# Side-chain edits in a minibinder against ribosomal protein uL24

The binder covers a surface of strands and loops on large ribosomal subunit protein uL24 from Bacteroidota, where lysines and arginines lie among polar and hydrophobic residues. It is a 75-residue, three-helix minibinder that meets this surface mainly through its first and third helices.

Target sequence: MKKLILKKGDTVKVISGESRGQEGKIISIDTKKNRVIVEGVNLISKSEKPSAKNTNGGITKKEGSIHISNLMFVEGGKTVRLGRRTDEKTGKTERYSKKTKEAVK

Starting binder: SLEEAEERVDMVMDIIENYDLSEETRNKLREAMEEFLEEVAGTGADEDAIYRLINYYGKIVEDILDAAAEAEEQQ

In silico complex, binder last:
Amino acid sequence: MKKLILKKGDTVKVISGESRGQEGKIISIDTKKNRVIVEGVNLISKSEKPSAKNTNGGITKKEGSIHISNLMFVEGGKTVRLGRRTDEKTGKTERYSKKTKEAVK
Amino acid sequence: SLEEAEERVDMVMDIIENYDLSEETRNKLREAMEEFLEEVAGTGADEDAIYRLINYYGKIVEDILDAAAEAEEQQ
Repeated sequence: MKKLILKKGDTVKVISGESRGQEGKIISIDTKKNRVIVEGVNLISKSEKPSAKNTNGGITKKEGSIHISNLMFVEGGKTVRLGRRTDEKTGKTERYSKKTKEAVK
Repeated sequence: SLEEAEERVDMVMDIIENYDLSEETRNKLREAMEEFLEEVAGTGADEDAIYRLINYYGKIVEDILDAAAEAEEQQ
């Protein structure tokens, strides 16, 4: 699973689990574990270690990772199925919307 | 819902199409989705049962994909 179809900056919707139905922008991708971090989605409580600025520690919320198989690309507020194809003029692989048949970013 | 179950199946079929997976991995994913659809059909449209099936088979799909990626990395 070397090249994930989802990329940083994509808007995606979670389709299963506790965060189901939430949308956000991908801010980090882990291609080895097939997981991504989506801004504002799958917030998990973490105990913060004491530090110079927070000597008592505390609890903060941070985004947990989400497996790519639980995410769908969102365009125009709707989930969109993506495909890959080779642009016959350039020979380069591109992503396209299976709905519109037009290339996406 | 039944719509959400169909969406899960569609997404898995797109993964099969969009990624360069071994035929063994593709077959495991197809079989999992066939079983999923049979289980969903057997629920009588019970929304809670369908949701649990979506989550259960979602984990199976994750495990199949992660095992494939791990095997690829170790080769």

All structures and outcomes here are unverified predictions from a structural model, not measurements. Each round edits the parent sequence, meaning the best design so far, and is compared with it. Edited residues always belong to the binder.

## Round 1: Ser1→Gly and Asn55→Asp

Ser1 has no lasting target contact, while Asn55, in helix 3, hydrogen-bonds to the backbone of target Gly17. The pair of edits is predicted to be beneficial and is carried forward. Asp55 keeps that bond, adds one to target Ser16 and forms a salt bridge with Arg20, which binder Glu4 gives up. Matching a carboxylate to this basic loop probably explains the gain, although the edits are not separated.

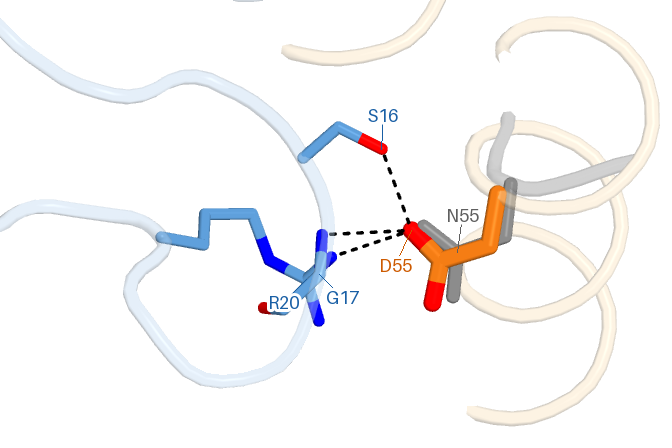
Asn55→Asp with target Ser16, Gly17 and Arg20, showing the old side chain in gray, the new in orange and target residues in blue. These views use one predicted model apiece and draw its polar contacts as dashes; the text counts only contacts that most of the models share.

## Round 2: Asp14→Glu and Asp55→Lys

Asp14, in helix 1, forms salt bridges with target Arg81 and Lys98, and Asp55 pairs with Arg20. The variant scores far below the parent sequence. Neither replacement keeps these bridges, and binder Asp10 loses its own to target Arg81. Glutamate may be too long for its site, while lysine brings positive charge toward an arginine.

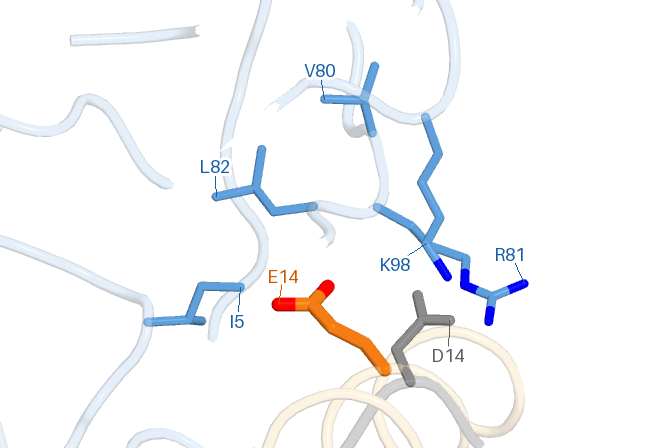
Asp14→Glu with target Ile5, Arg81 and Lys98.

## Round 3: Met11→Thr, Asp55→Gly and Glu62→Asp

Met11 rests against target Ile15 and Ser69, Asp55 holds the Arg20 loop, and Glu62 engages target Arg35, His67 and Asn70. The combination is predicted to be neutral and is not kept. Thr11 retains only Ser69 and Gly55 loses the loop bonds, but Asp62 hydrogen-bonds to target His67, Ser69 and Asn70. New packing by binder Glu7 and Ile54 may help offset the losses.

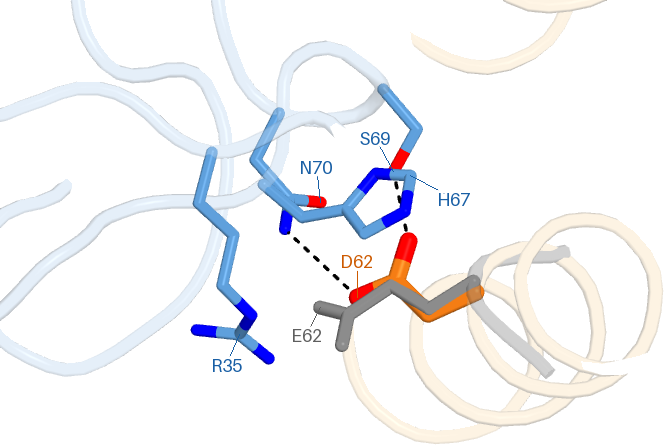
Glu62→Asp with target Arg35, His67, Ser69 and Asn70.

## Round 4: Asn18→Leu and Gly58→Ala

Asn18, at the end of helix 1, touches target Ile5 and hydrogen-bonds to Leu82 and Arg84; Gly58 only grazes the target. Predicted binding is essentially unchanged, and the parent sequence stays. Leu18 lies against target Ile5, Gly83 and Arg84, apparently an even trade of hydrogen bonds for packing, while Ala58 adds little contact.

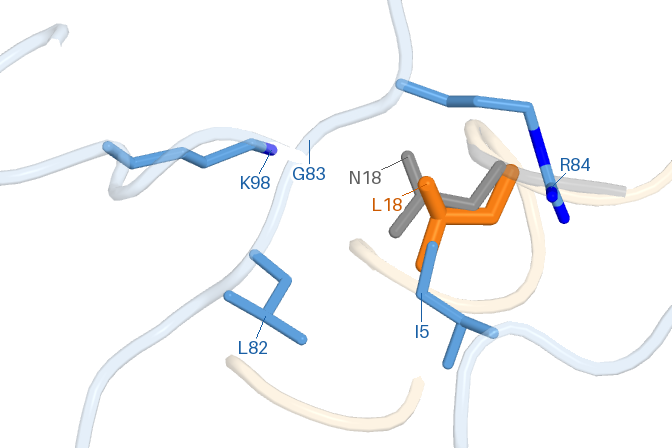
Asn18→Leu with target Ile5, Leu82, Gly83 and Arg84.

## Round 5: Asp55→Gln and Glu62→Asp

These helix 3 acids pair with target Arg20 and Arg35, respectively. Replacing them is predicted to destabilize the complex severely. The binder cannot be placed reliably, so no contacts explain the result. Because Asp62 is tolerated in round 3, suspicion falls on Gln55, though lost charge alone seems insufficient, as glycine is tolerated there too.

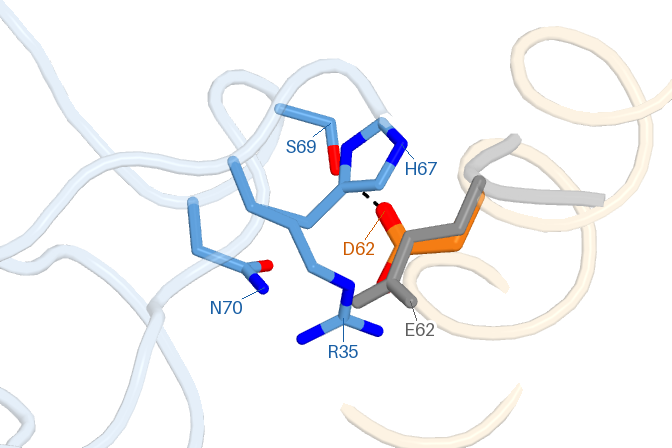
Glu62→Asp with target Arg35, His67 and Asn70.

## Round 6: Glu7→Met, Arg8→Met and Glu72→Asp

Glu7 pairs with target Lys13 and touches Met72, Arg8 hydrogen-bonds to target Ser16, Ser69 and Asn70, and Glu72 skims the target's N-terminus. This variant is predicted to bind much more weakly. Met7 contacts target Met72 and Thr79, and Asp72 bonds to the Met1 backbone, but Met8 hardly engages. Losing the arginine's bonds without gaining packing in their place is a plausible cause.

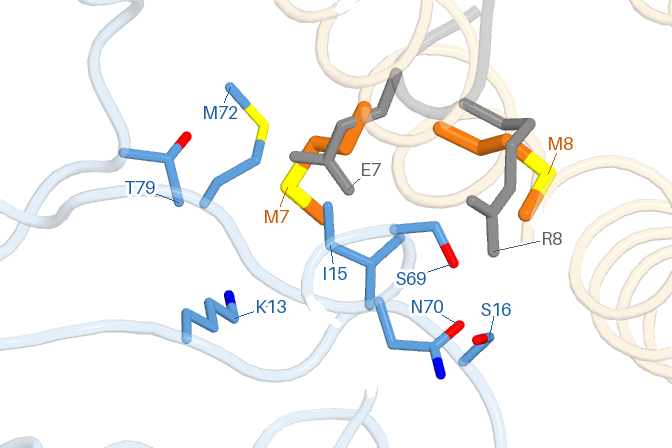
Glu7→Met and Arg8→Met with target Lys13, Ser16, Ser69, Asn70 and Met72.

## Round 7: Asn18→Asp, Tyr19→Lys and Glu62→Ala

Tyr19, in the loop after helix 1, lies against target Met1, Leu4 and Ile5 and bonds to the Ile5 backbone. Asn18 also touches target Ile5, and Glu62 pairs with Arg35. The edits are predicted to be strongly deleterious. Asp18 gains a salt bridge to target Arg84 and Ala62 still touches His67, but Lys19 makes no lasting contact. A charged chain probably cannot replace the ring on this hydrophobic patch.

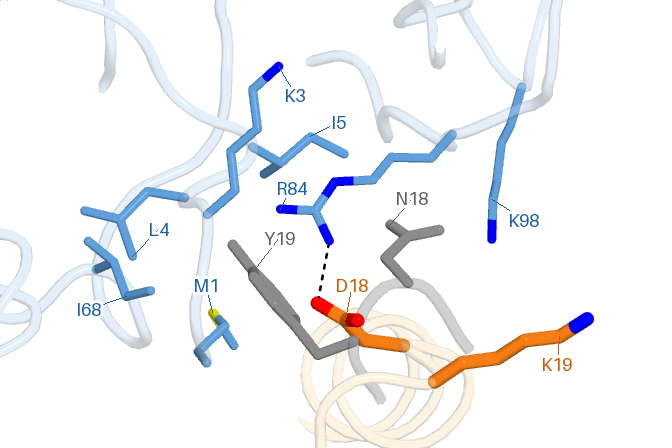
Asn18→Asp and Tyr19→Lys with target Met1, Leu4, Ile5 and Arg84.

## Round 8: Ile15→Lys and Tyr51→Phe

Binder Ile15 sits against target Ser69, and Tyr51 against target Arg20. Together the edits are predicted to weaken binding greatly. Phe51 preserves its contact, whereas Lys15 moves to target Ile68 and binder Asp10 loses its salt bridge. A charge placed against a hydrophobic side chain is the likelier problem.

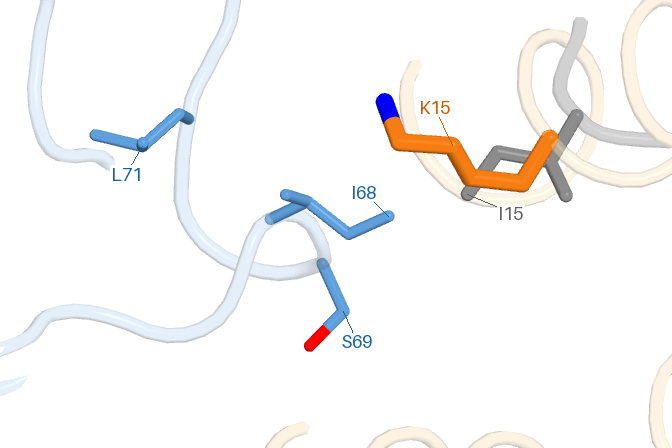
Ile15→Lys with target Ile68, Ser69 and Leu71.

## Round 9: Ile54→Gly and Asp66→Gln

In helix 3, Ile54 brushes target Ile15 and Ser16, while Asp66 hydrogen-bonds to target Asn34 and His67. The variant scores level with the parent sequence and is not adopted. Both new residues make only glancing contact, suggesting that the Asp66 bonds are dispensable.

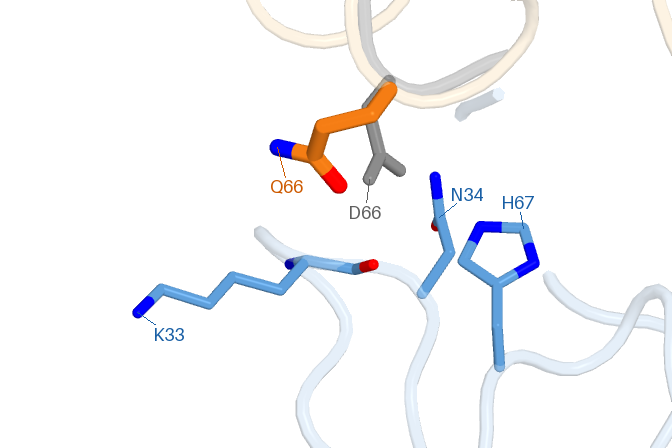
Asp66→Gln with target Lys33, Asn34 and His67.

## Round 10: Asp10→Tyr and Leu65→Gln

Asp10 forms a salt bridge with target Arg81, and Leu65 covers target Met1 and His67. The edited binder is predicted to bind far more weakly. Tyr10 contacts target Arg81, Leu82 and Lys98, and Gln65 hydrogen-bonds to Asn34 and His67. These gains apparently cannot make up for the lost charge pair and the loss of Met1 packing by both position 65 and binder Tyr19.

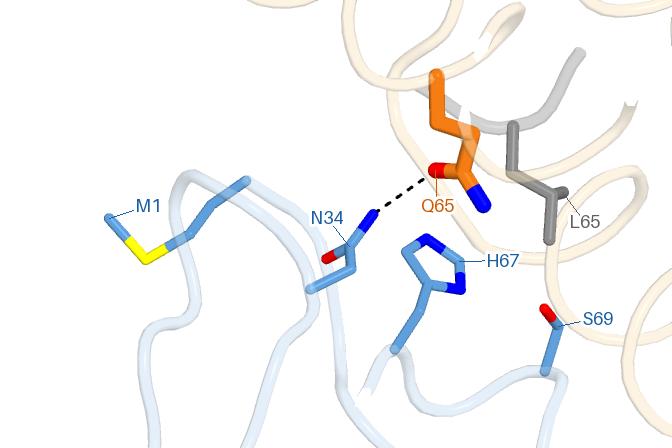
Leu65→Gln with target Met1, Asn34 and His67.

## Round 11: Asp14→Arg and Leu21→Ile

Asp14 bridges target Arg81 and Lys98, and the loop residue Leu21 touches target Met1. The changes are predicted to destabilize the complex sharply, and no dependable binding geometry emerges. Repulsion between Arg14 and those basic residues is a reasonable guess, though Ile21 may contribute.

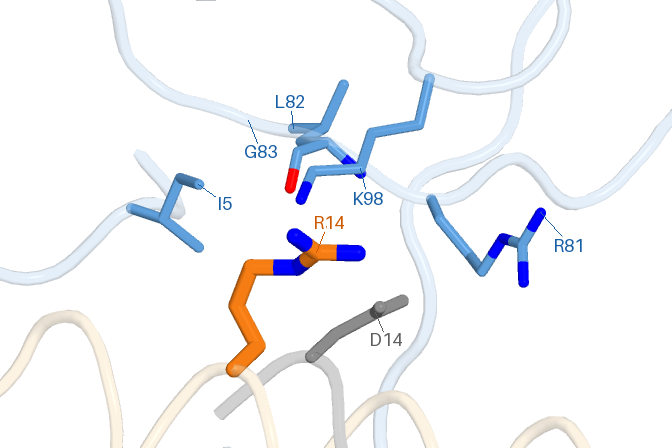
Asp14→Arg with target Ile5, Arg81 and Lys98.

## Round 12: Glu7→Lys and Glu72→Gln

Glu7 contacts target Lys13 and Met72, while Glu72 lies at the fringe of the interface. The predicted effect is neutral, so neither edit is retained. Lys7 still rests on target Met72 despite the like charge of Lys13 nearby, and Gln72 remains peripheral. The salt bridge at position 7 therefore seems to matter little.

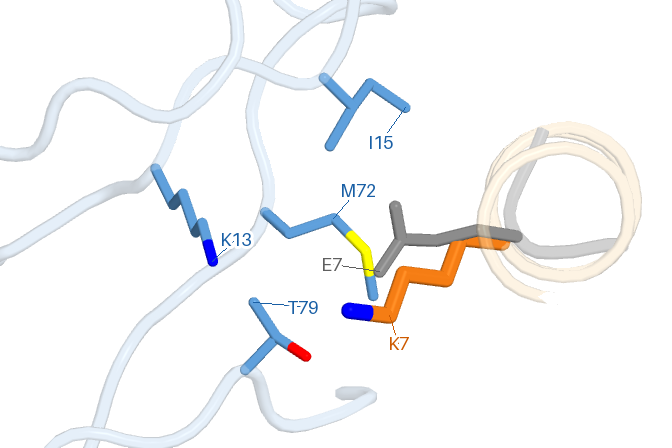
Glu7→Lys with target Lys13 and Met72.

## Round 13: Arg8→Asn and Tyr19→Lys

Arg8 bonds to target Ser16, Ser69 and Asn70, and Tyr19 covers the target's N-terminal patch. This pair scores far below the parent sequence. The modelled placement is too uncertain to assign contacts. Lys19 also appears in round 7, which points to the missing tyrosine, but the short Asn8 may share responsibility.

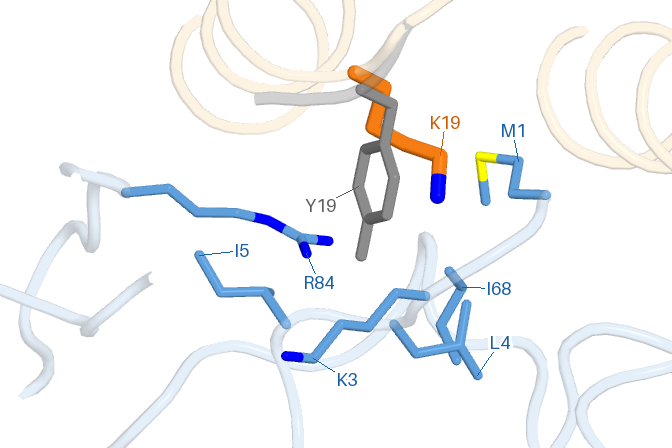
Tyr19→Lys, with the variant laid onto the earlier design's pose, beside target Met1, Leu4 and Ile5.

## Round 14: Glu7→Leu and Arg8→Tyr

These edits replace the Glu7 side chain paired with target Lys13 and the Arg8 side chain bonded to Ser16, Ser69 and Asn70. They are predicted to leave binding about the same and are not kept. Leu7 stays on target Met72, and Tyr8 settles against target Ile15. The ring's packing may compensate for the lost bonds in a way that Met8 does not.

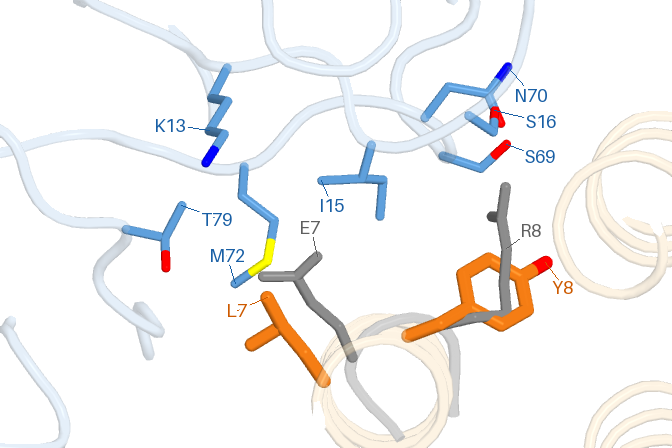
Glu7→Leu and Arg8→Tyr with target Lys13, Ile15 and Met72.

## Round 15: Glu7→Val, Asp14→Glu and Ile15→Val

Along helix 1, Glu7 meets target Lys13 and Met72, Asp14 meets Arg81 and Lys98, and binder Ile15 meets Ser69. The set is predicted to be deleterious. The binder shifts: Val7 touches target Met72 and Arg81, Glu14 pairs with Arg84 instead, and Val15 scarcely reaches Ile68. Binder Met11 loses its packing on target Ile15 and Ser69. As in round 2, glutamate seems a poor substitute for Asp14 despite its equal charge.

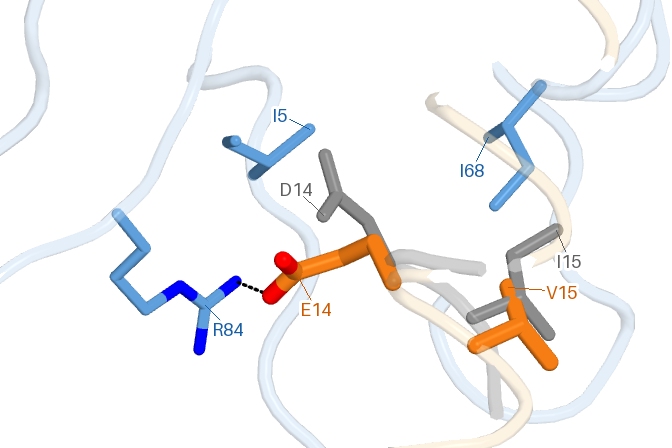
Asp14→Glu and Ile15→Val, with the old binder laid onto the new pose, beside target Ile5, Ile68 and Arg84.

## Round 16: Met11→Val, Asn18→Leu and Glu62→Ala

Met11 contacts target Ile15 and Ser69, Asn18 contacts target Ile5, Leu82 and Arg84, and Glu62 contacts target Arg35, His67 and Asn70. The edits are predicted to strengthen binding, and all three enter the parent sequence. Val11 keeps its partners and adds target Met72. Leu18 lies against Ile5, Gly83 and Arg84 while its backbone still bonds to Arg84, and Ala62 keeps only the His67 contact. Better nonpolar packing is the likely reason, but no single edit can be credited, since Leu18 and Ala62 each appear earlier without a gain.

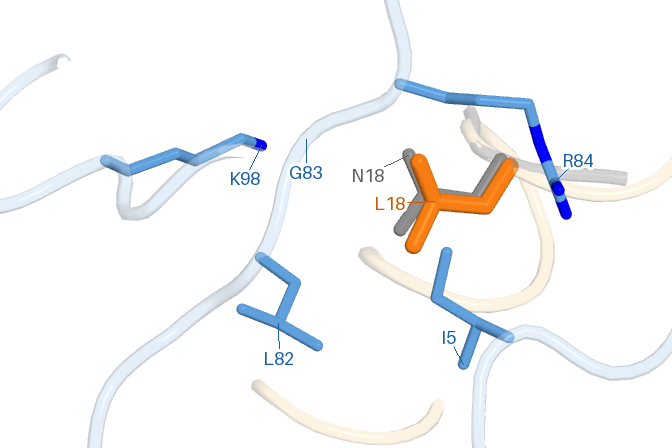
Asn18→Leu with target Ile5, Gly83 and Arg84.

## Round 17: Glu39→Asp and Glu47→Asp

Neither Glu39, in helix 2, nor Glu47, in helix 3, has a persistent target contact. The variant scores above the parent sequence and replaces it. The aspartates also stay clear of the target, so the contacts do not explain the improvement.

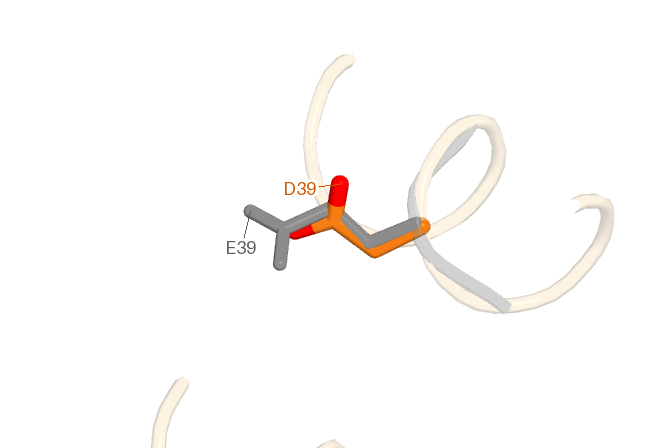
Glu39→Asp, with no target residue close enough to be drawn.

## Round 18: Tyr19→Ile, Tyr51→Trp and Leu65→Ile

Tyr19 now spans target Met1, Leu4, Ile5 and Ile68, while Tyr51 touches target Arg20 and Leu65 touches Met1 and His67. The substitutions are predicted to weaken binding greatly and are discarded. Trp51 and Ile65 keep their partners, but Ile19 reaches only Met1 and loses the bond to the Ile5 backbone. Hydrophobicity alone seems insufficient at position 19, though binder Asp55 also loses its salt bridge to target Arg20.

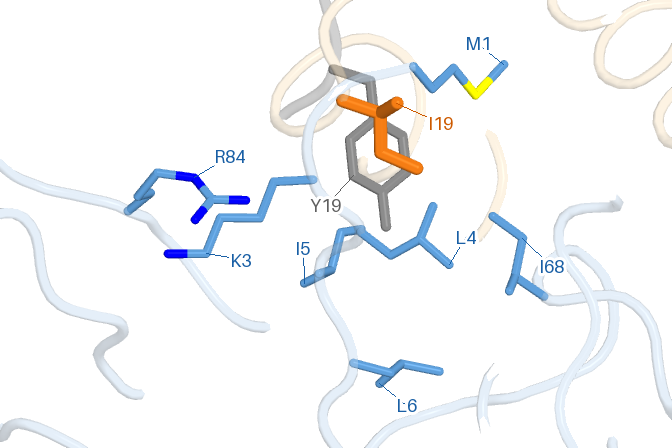
Tyr19→Ile with target Met1, Leu4, Ile5 and Ile68.

## The final design

The best design comes from round 17 and carries Ser1→Gly, Met11→Val, Asn18→Leu, Glu39→Asp, Glu47→Asp, Asn55→Asp and Glu62→Ala. It is predicted to bind far more tightly than the starting binder, and its interface is modelled with confidence.

Final binder: GLEEAEERVDVVMDIIELYDLSEETRNKLREAMEEFLEDVAGTGADDDAIYRLIDYYGKIVADILDAAAEAEEQQ

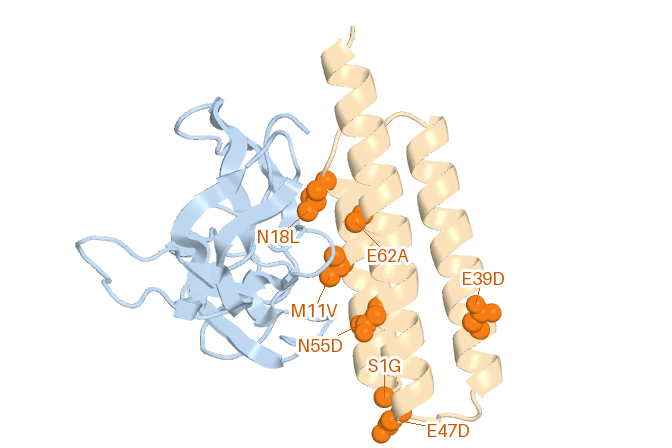
The final complex, with the target in pale blue, the binder in pale orange and side chains that differ from the start as orange spheres.

## What this target wants from a binder

Because every round combines edits, preferences at single positions are inferences. The predictions favor short acids facing the target's basic residues: binder Asp10 and Asp14 at target Arg81 and Lys98, and Asp55 at the Ser16–Arg20 loop. They also favor nonpolar cover for the target's N-terminal segment, centered on binder Tyr19, which both packs and hydrogen-bonds, and supported by Leu18, Leu21 and Leu65. Binder Val11 and Ile15 supply packing around target Ser69, and position 8 appears to need either arginine's hydrogen bonds or an aromatic ring's packing.

Binder positions 7, 62 and 66 can give up their negative charge. The predictions disfavor variants that lengthen or reverse the charge of Asp14, replace Tyr19, put lysine at position 15, put lysine or glutamine at 55, or remove Asp10 while making position 65 polar.